Minibinder design against a DUF1344 domain-containing protein

The target is a DUF1344 domain-containing protein from Verrucomicrobiae.

Target sequence: MKKTITILSALALSAGLSYAGCGKVDTTSGKITSYDAEKKIIVVEAEGGAKTTLTITPTSKYAGKDGKDVKIEDLQGKTVKVDSEHKKVTSVKEA

Starting binder sequence: IDEIIVEIWAFIYSTINKIIKAIKKGKKNPKKEIKKYEKKVDKIVDKIVDKQAEELGKEKGLSPKEIKELKKIAKAEGKDIGKAYLKEELEKLS

Structure prediction before any mutation:
Amino acid sequence: MKKTITILSALALSAGLSYAGCGKVDTTSGKITSYDAEKKIIVVEAEGGAKTTLTITPTSKYAGKDGKDVKIEDLQGKTVKVDSEHKKVTSVKEA
Amino acid sequence: IDEIIVEIWAFIYSTINKIIKAIKKGKKNPKKEIKKYEKKVDKIVDKIVDKQAEELGKEKGLSPKEIKELKKIAKAEGKDIGKAYLKEELEKLS
Repeated sequence: MKKTITILSALALSAGLSYAGCGKVDTTSGKITSYDAEKKIIVVEAEGGAKTTLTITPTSKYAGKDGKDVKIEDLQGKTVKVDSEHKKVTSVKEA
Repeated sequence: IDEIIVEIWAFIYSTINKIIKAIKKGKKNPKKEIKKYEKKVDKIVDKIVDKQAEELGKEKGLSPKEIKELKKIAKAEGKDIGKAYLKEELEKLS
């Protein structure tokens, strides 16, 4: 019993249940289709229709096409590249 | 499971925001009151995570062991988020 359960748990952790998975930054590309200011959530929709839900933080940075600082409201509906760590937005840049 | 963590952090933000708004509305010295909550943020996050991870984890069919791991992770990162939010509000009042 213990060895069978351990093997399945290791595969599940490797396949994406691993919360130790990353100190690395993930990049998500797509259109910001939703922003909830009260919950601090954005939804980024890729061209294939895949939706990624991310949390914005007080330290998140937002830049326009020219690299100037903007507000997250200015980026709603625009195509962006989002860098995040563990679903926490580090930066958003308008593509 | 990643969606559960994001929703838990959303509850943390919403709760802290409601507390800050109530303090700003009802207090003579909101900066002093918000500083008191810096000491309490860890306990507030612990309570929110304990409740929300249990409810959302059961809804998604997570085992008790998976819910326990979710709580540990959500608390650690949720406390950092809560402290950053309180610090930002204190800087606005300075």

All structures and outcomes here are computed predictions of binding, not measurements.

Round 1. Y13R in the binder's first helix, together with I73K and E77D in its third, is predicted to diminish binding. Two hydrophobic side chains become positively charged and an acidic one is shortened. Neither this variant nor the starting design docks in a reliable position, so no contacts can account for the difference. The starting design remains the parent sequence.

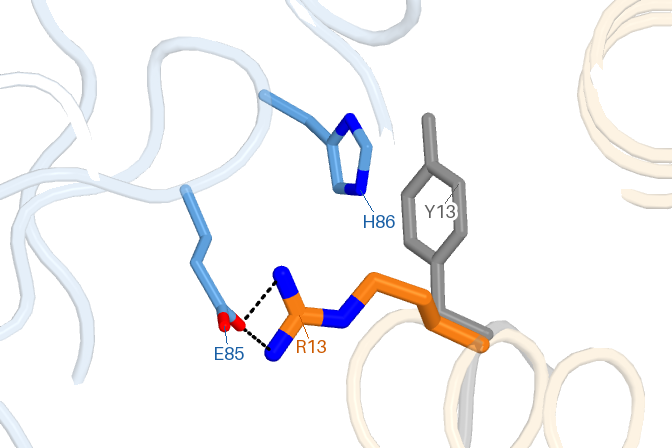
Y13R near target E85 and H86, with the old binder overlaid on the new pose; in the close-ups, old side chains are gray, new ones orange and target residues blue. Each close-up shows one of several predicted models, with close polar atoms joined by dashes; the text follows the consensus of the predictions, so the two can differ.

Round 2. With L90I, near the end of the third helix, predicted binding is essentially unchanged. The substitution moves a branch in the side chain while preserving its size and hydrophobicity. The binder's placement is still uncertain, and the parent sequence keeps L90.

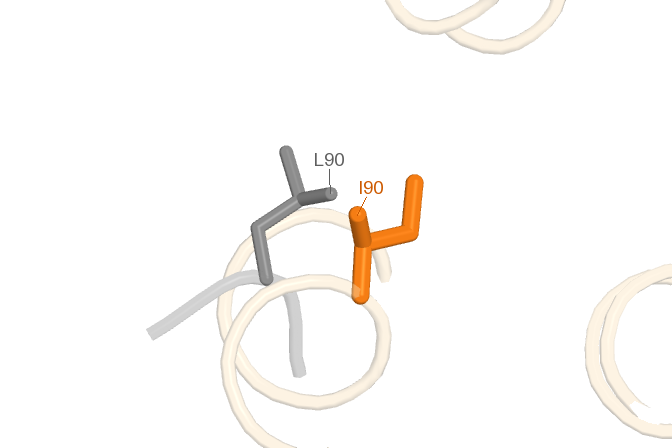
L90I, with no target residue close enough to be drawn.

Round 3. I5F and W9Y in the first helix, with E59K in the second, are predicted to boost binding greatly. A well-defined complex now emerges. Binder F5 lies against target H86 and K87, while binder Y9 rests on target T55 and hydrogen bonds to the backbone of H86. K59 has no lasting contact with the target. The two aromatic residues are plausible sources of the gain, although the three substitutions cannot be separated. All three enter the parent sequence.

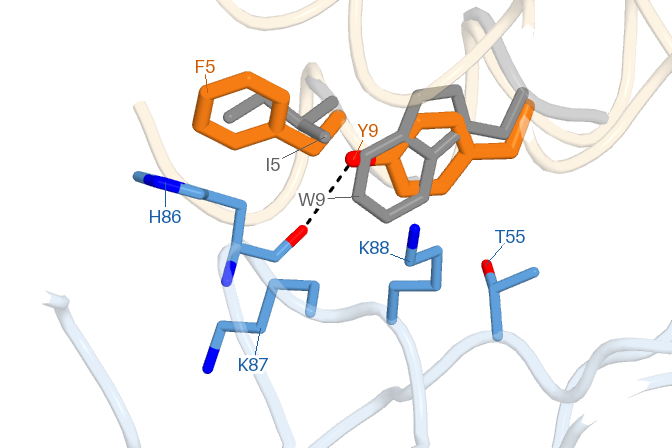
W9Y and I5F with target T55, H86, K87 and K88, the old binder overlaid on the new pose.

Round 4. E3I, at the start of the first helix, leaves predicted affinity about where it was. The binder shifts on the target, but neither glutamate nor isoleucine makes a persistent contact, so the added hydrophobic group appears to find nothing to cover. The substitution is dropped.

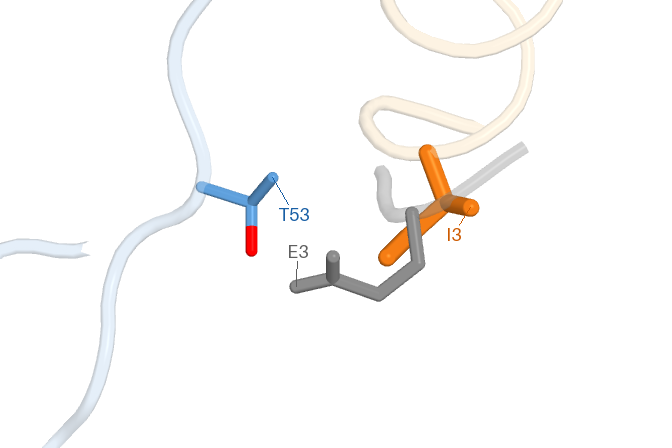
E3I shown with target T53.

Round 5. E66Q, in the third helix, is computed to be neutral. It removes a negative charge with little change in shape. The pose moves somewhat, yet the residue stays out of regular contact with the target in both forms. The parent sequence retains E66.

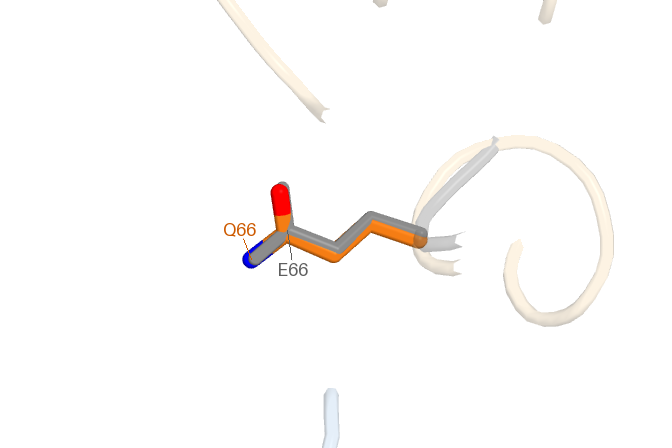
E66Q, with the old binder overlaid on the new pose and no target residue near enough to show.

Round 6. The combination of E3F and V6R in the first helix and K72A in the third is computed to be strongly unfavorable. The variant loses its defined placement. In the parent sequence, V6 nestles among target I41, T53, L54 and K87, whereas E3 and K72 do not engage the target. A long, positively charged arginine seems a poor match for that partly hydrophobic site beside a lysine. V6R is thus the likeliest cause, though it is not tested alone. None of the three is kept.

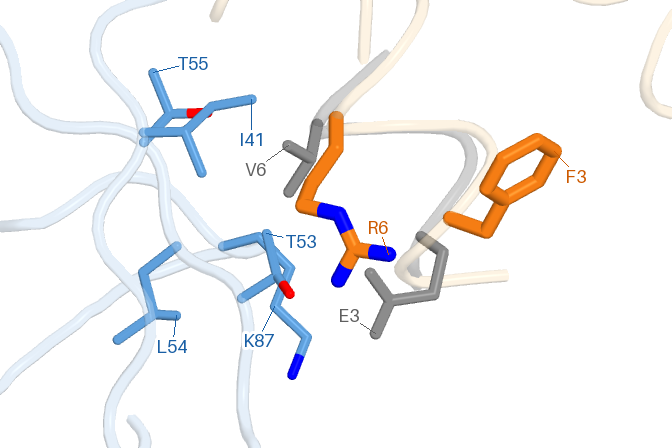
V6R and E3F with target I41, T53, L54, T55 and K87, the variant overlaid on the earlier pose.

Round 7. With Y9A, in the first helix, predicted affinity is much lower. Alanine has neither the ring that covers target T55 nor a side-chain group that can hydrogen bond to the backbone of target H86, and the binder no longer settles into a clear position. This single substitution marks Y9 as an anchor, without distinguishing the value of its ring from that of its hydroxyl. Y9 stays.

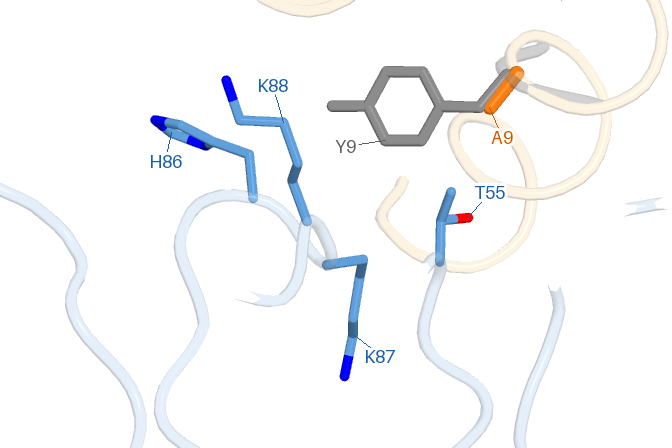
Y9A with target T55, H86, K87 and K88, the variant overlaid on the earlier pose.

Round 8. Predicted binding is unchanged by D2E, in the binder's N-terminal loop. Both acidic residues lean on target K87, so the extra methylene of glutamate apparently offers nothing new. The parent sequence keeps D2.

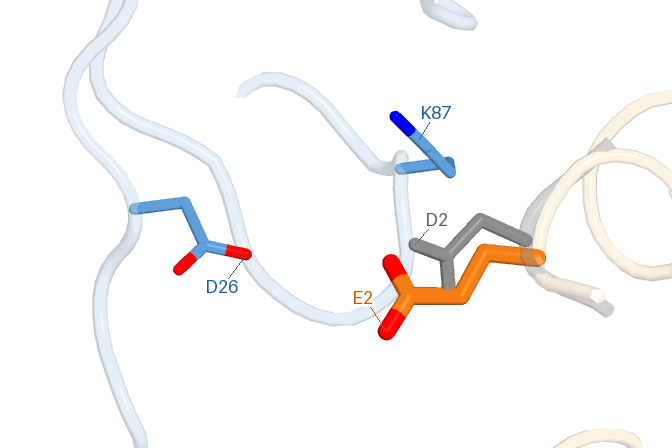
D2E with target D26 and K87.

Round 9. V6I, Y13K and G26K, all in the first helix, are predicted to diminish binding sharply. No reliable pose remains. In the parent sequence, Y13 lies against target K40 and hydrogen bonds to the backbone of target I56; a lysine here would remove the ring and bring like charges together. V6I also adds bulk at a site already in contact with the target, while G26 is outside the interface. The loss cannot be assigned to one substitution, and the set is discarded.

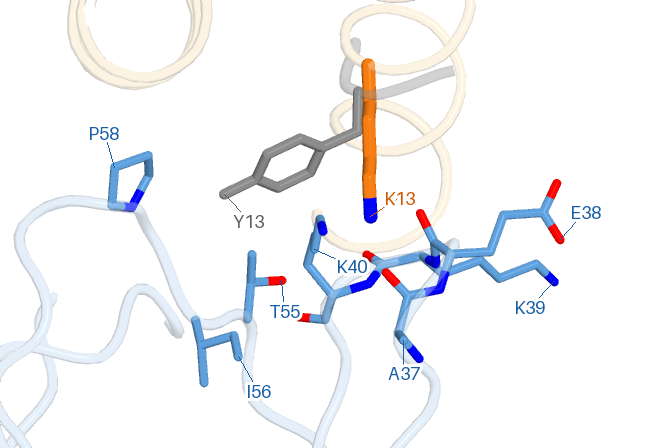
Y13K with target A37, E38, K39, K40, T55, I56 and P58, the variant overlaid on the earlier pose.

Round 10. With A84L, in the third helix, predicted binding is reduced. Alanine touches target P58, and the larger leucine reaches T59 as well, but the binder moves. Binder Y9 and Y13 pick up contacts with target K88 and E38, respectively, and binder E77 moves away from the like charge of target E85. Meanwhile, the hydrogen bond to the target's I56 backbone passes from binder Y13 to binder Y85. The extra bulk probably pushes the helices out of a better arrangement, despite the added contacts. A84 is retained.

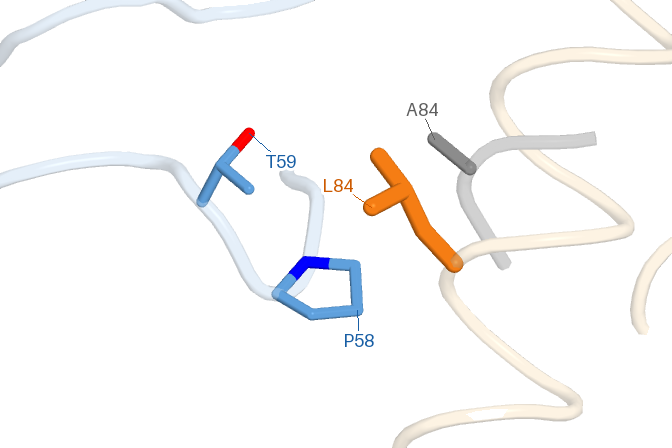
A84L with target P58 and T59.

Round 11. E3S, at the start of the first helix, is predicted to boost binding. The pose shifts, but serine has no more lasting contact with the target than glutamate does, so the contacts do not explain the gain. Removing the charge is unlikely to be the whole reason, since isoleucine also does that and is neutral in round 4. S3 joins the parent sequence.

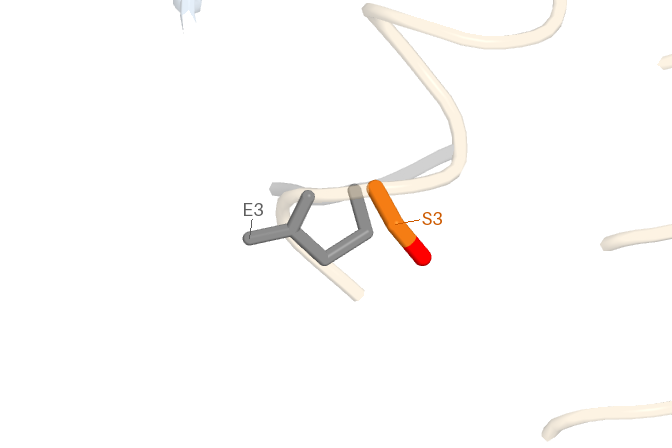
E3S, with the old binder overlaid on the new pose and no target residue within drawing range.

Round 12. Y13F, in the first helix, is computed to be highly unfavorable. Phenylalanine still lies against target K40 and also touches T55, but the hydrogen bond to the backbone of target I56 is gone. The two side chains differ only by a hydroxyl, which points to that bond as a major part of what tyrosine contributes. The parent sequence keeps Y13.

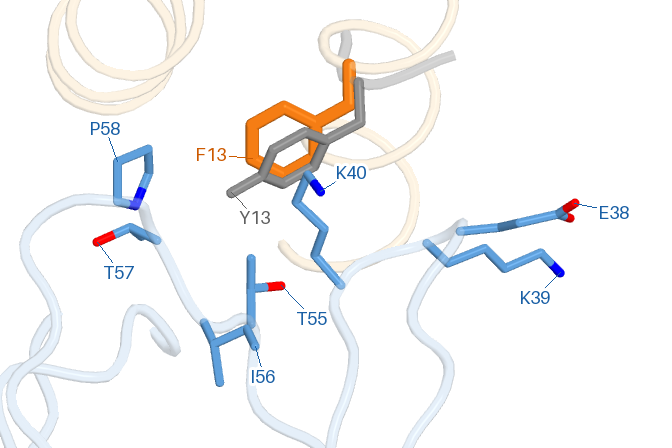
Y13F with target E38, K39, K40, T55, I56, T57 and P58.

Round 13. Predicted affinity is far lower with I81N, in the third helix. Isoleucine fits against target T57 and K88, whereas the asparagine variant has no dependable pose. The site probably needs a nonpolar side chain to meet the threonine's methyl group and the lysine's hydrocarbon stem, and an amide is costly to shield from water. I81 stays.

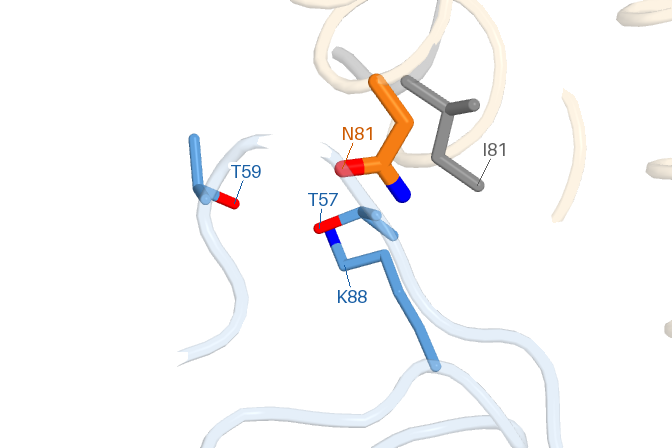
I81N with target T57, T59 and K88, the variant overlaid on the earlier pose.

Round 14. When F5I and V6I in the first helix are combined with E69K in the third, predicted binding is reduced. I5 keeps the contact with target K87 but loses H86, and I6 still meets target I41, T53 and K87 but loses L54. Neither E69 nor K69 engages the target consistently in this comparison. Elsewhere, binder E77 comes against target K88 and binder Y85 leaves target P58. A poorer fit along the first helix is a reasonable explanation, though no substitution is isolated. The parent sequence is unaltered.

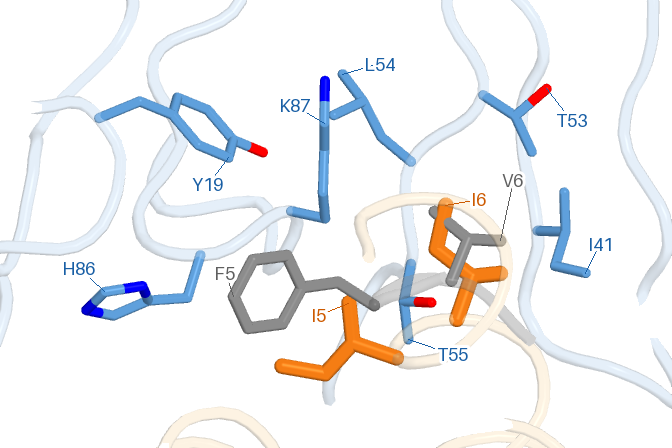
V6I and F5I with target Y19, I41, T53, L54, T55, H86 and K87.

Round 15. With I1S, at the binder's N terminus, predicted binding is improved. Isoleucine only grazes target L17, and serine makes no persistent contact. Farther along the binder, E77 gains a hydrogen bond to target H86. That bond may contribute, and a small polar residue generally suits an exposed chain end, but the link between the two sites is unclear. S1 is carried into the parent sequence.

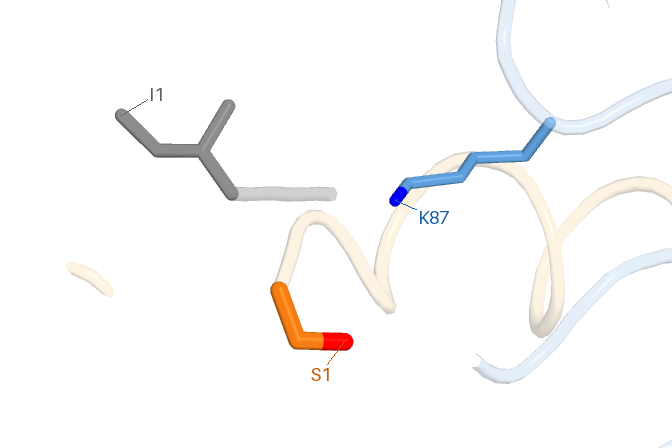
I1S with target K87, the old binder overlaid on the new pose.

Round 16. Y9Q and Y13H in the first helix, with I81T in the third, are predicted to diminish binding severely. The model can no longer place the binder with confidence. Glutamine and histidine can form hydrogen bonds, but they are shorter than tyrosine and may not reach the backbone of target H86 and I56. Threonine offers less nonpolar surface to target T57 and K88 than isoleucine does. Each position has already proved sensitive alone, so any or all could be responsible. None is adopted.

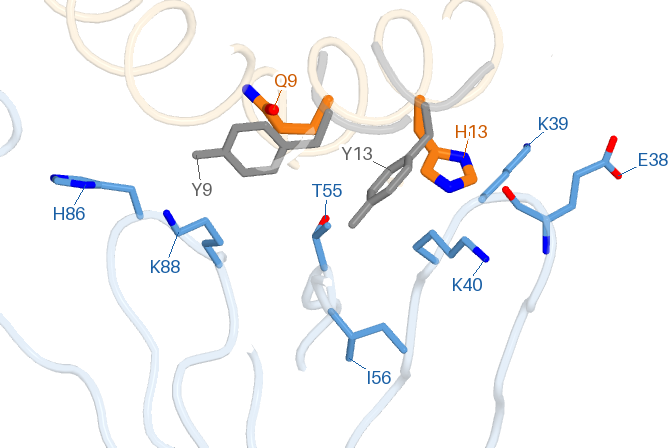
Y13H and Y9Q with target E38, K39, K40, T55, I56, H86 and K88, the variant overlaid on the earlier pose.

Round 17. I81L, in the third helix, leaves predicted binding about the same. Leucine holds on to target T57 but not K88, and the pose adjusts. The hydrogen bond from binder E77 to target H86 and the salt bridge from binder D80 to target K88 are lost. In exchange, binder Y9 meets target K87, and E77 forms a backbone hydrogen bond with K88. Set beside I81N, this suggests that hydrophobicity matters more here than exact branching. The parent sequence keeps I81.

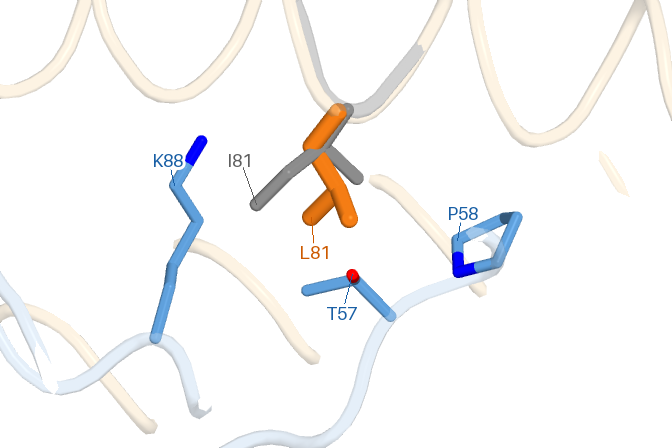
I81L with target T57, P58 and K88, the old binder overlaid on the new pose.

Round 18. With E77R, in the third helix, predicted affinity is much lower. Glutamate hydrogen bonds to target H86 and lies along target K88, forming a salt bridge with it. Arginine maintains none of these contacts, the binder shifts, and binder D80 loses its own salt bridge to K88. The charge reversal probably turns attraction to this lysine into repulsion. E77 is retained.

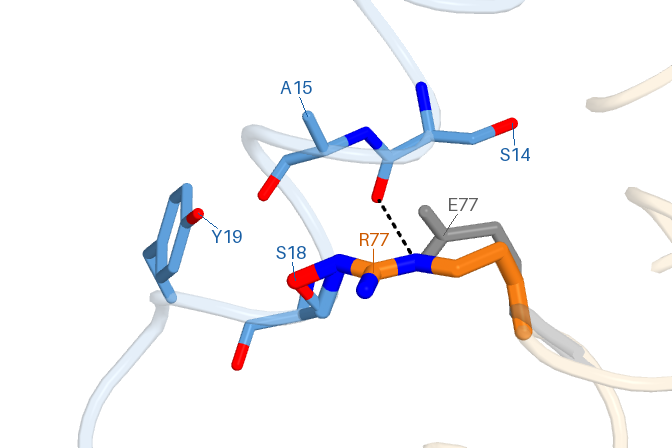
E77R with target S14, A15, S18 and Y19, the old binder overlaid on the new pose.

The best design overall is the parent sequence from round 15, carrying I1S, E3S, I5F, W9Y and E59K. Its predicted binding is far better than that of the starting design, and its interface is modelled with confidence.

Final binder sequence: SDSIFVEIYAFIYSTINKIIKAIKKGKKNPKKEIKKYEKKVDKIVDKIVDKQAEELGKKKGLSPKEIKELKKIAKAEGKDIGKAYLKEELEKLS

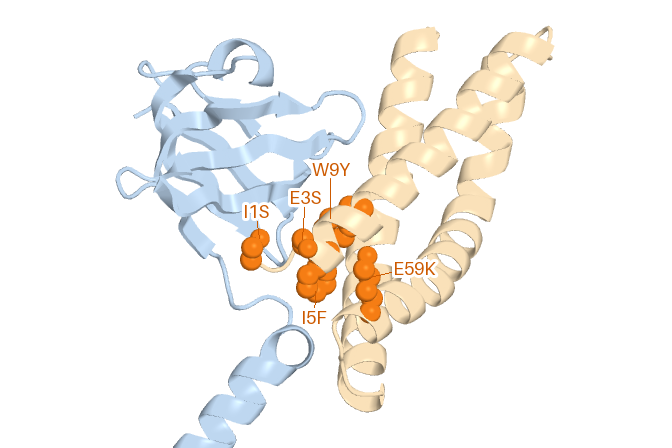
The whole final complex, with the target pale blue, the binder pale orange and side chains that differ from the start as orange spheres.

The predictions favor a binder that presents its first and third helices to the target's strands and adjoining loops. On the first helix, they favor tyrosines at positions 9 and 13, which combine ring packing with hydrogen bonds to the backbone of target H86 and I56. Alanine at 9 is poorly tolerated, as is even phenylalanine at 13. Binder F5 covers target H86 and K87, and the compact V6 fits among I41, T53, L54 and K87, although the evidence for these two comes only from combined substitutions.

On the third helix, the predictions favor an acidic residue at 77, which shares target K88 with binder D80. Position 81 suits isoleucine or leucine against target T57, and position 84 suits a small residue beside target P58. Binder Y85 and E88 also meet P58, E69 hydrogen bonds to target S18, and I73 touches S18 and H86; their individual contributions are untested. Away from these contacts, serines at 1 and 3 are favored for reasons that remain uncertain. The changes to avoid, on these predictions, are removing either anchoring tyrosine, reversing the charge at 77, placing a polar residue at 81 and adding bulk at 84.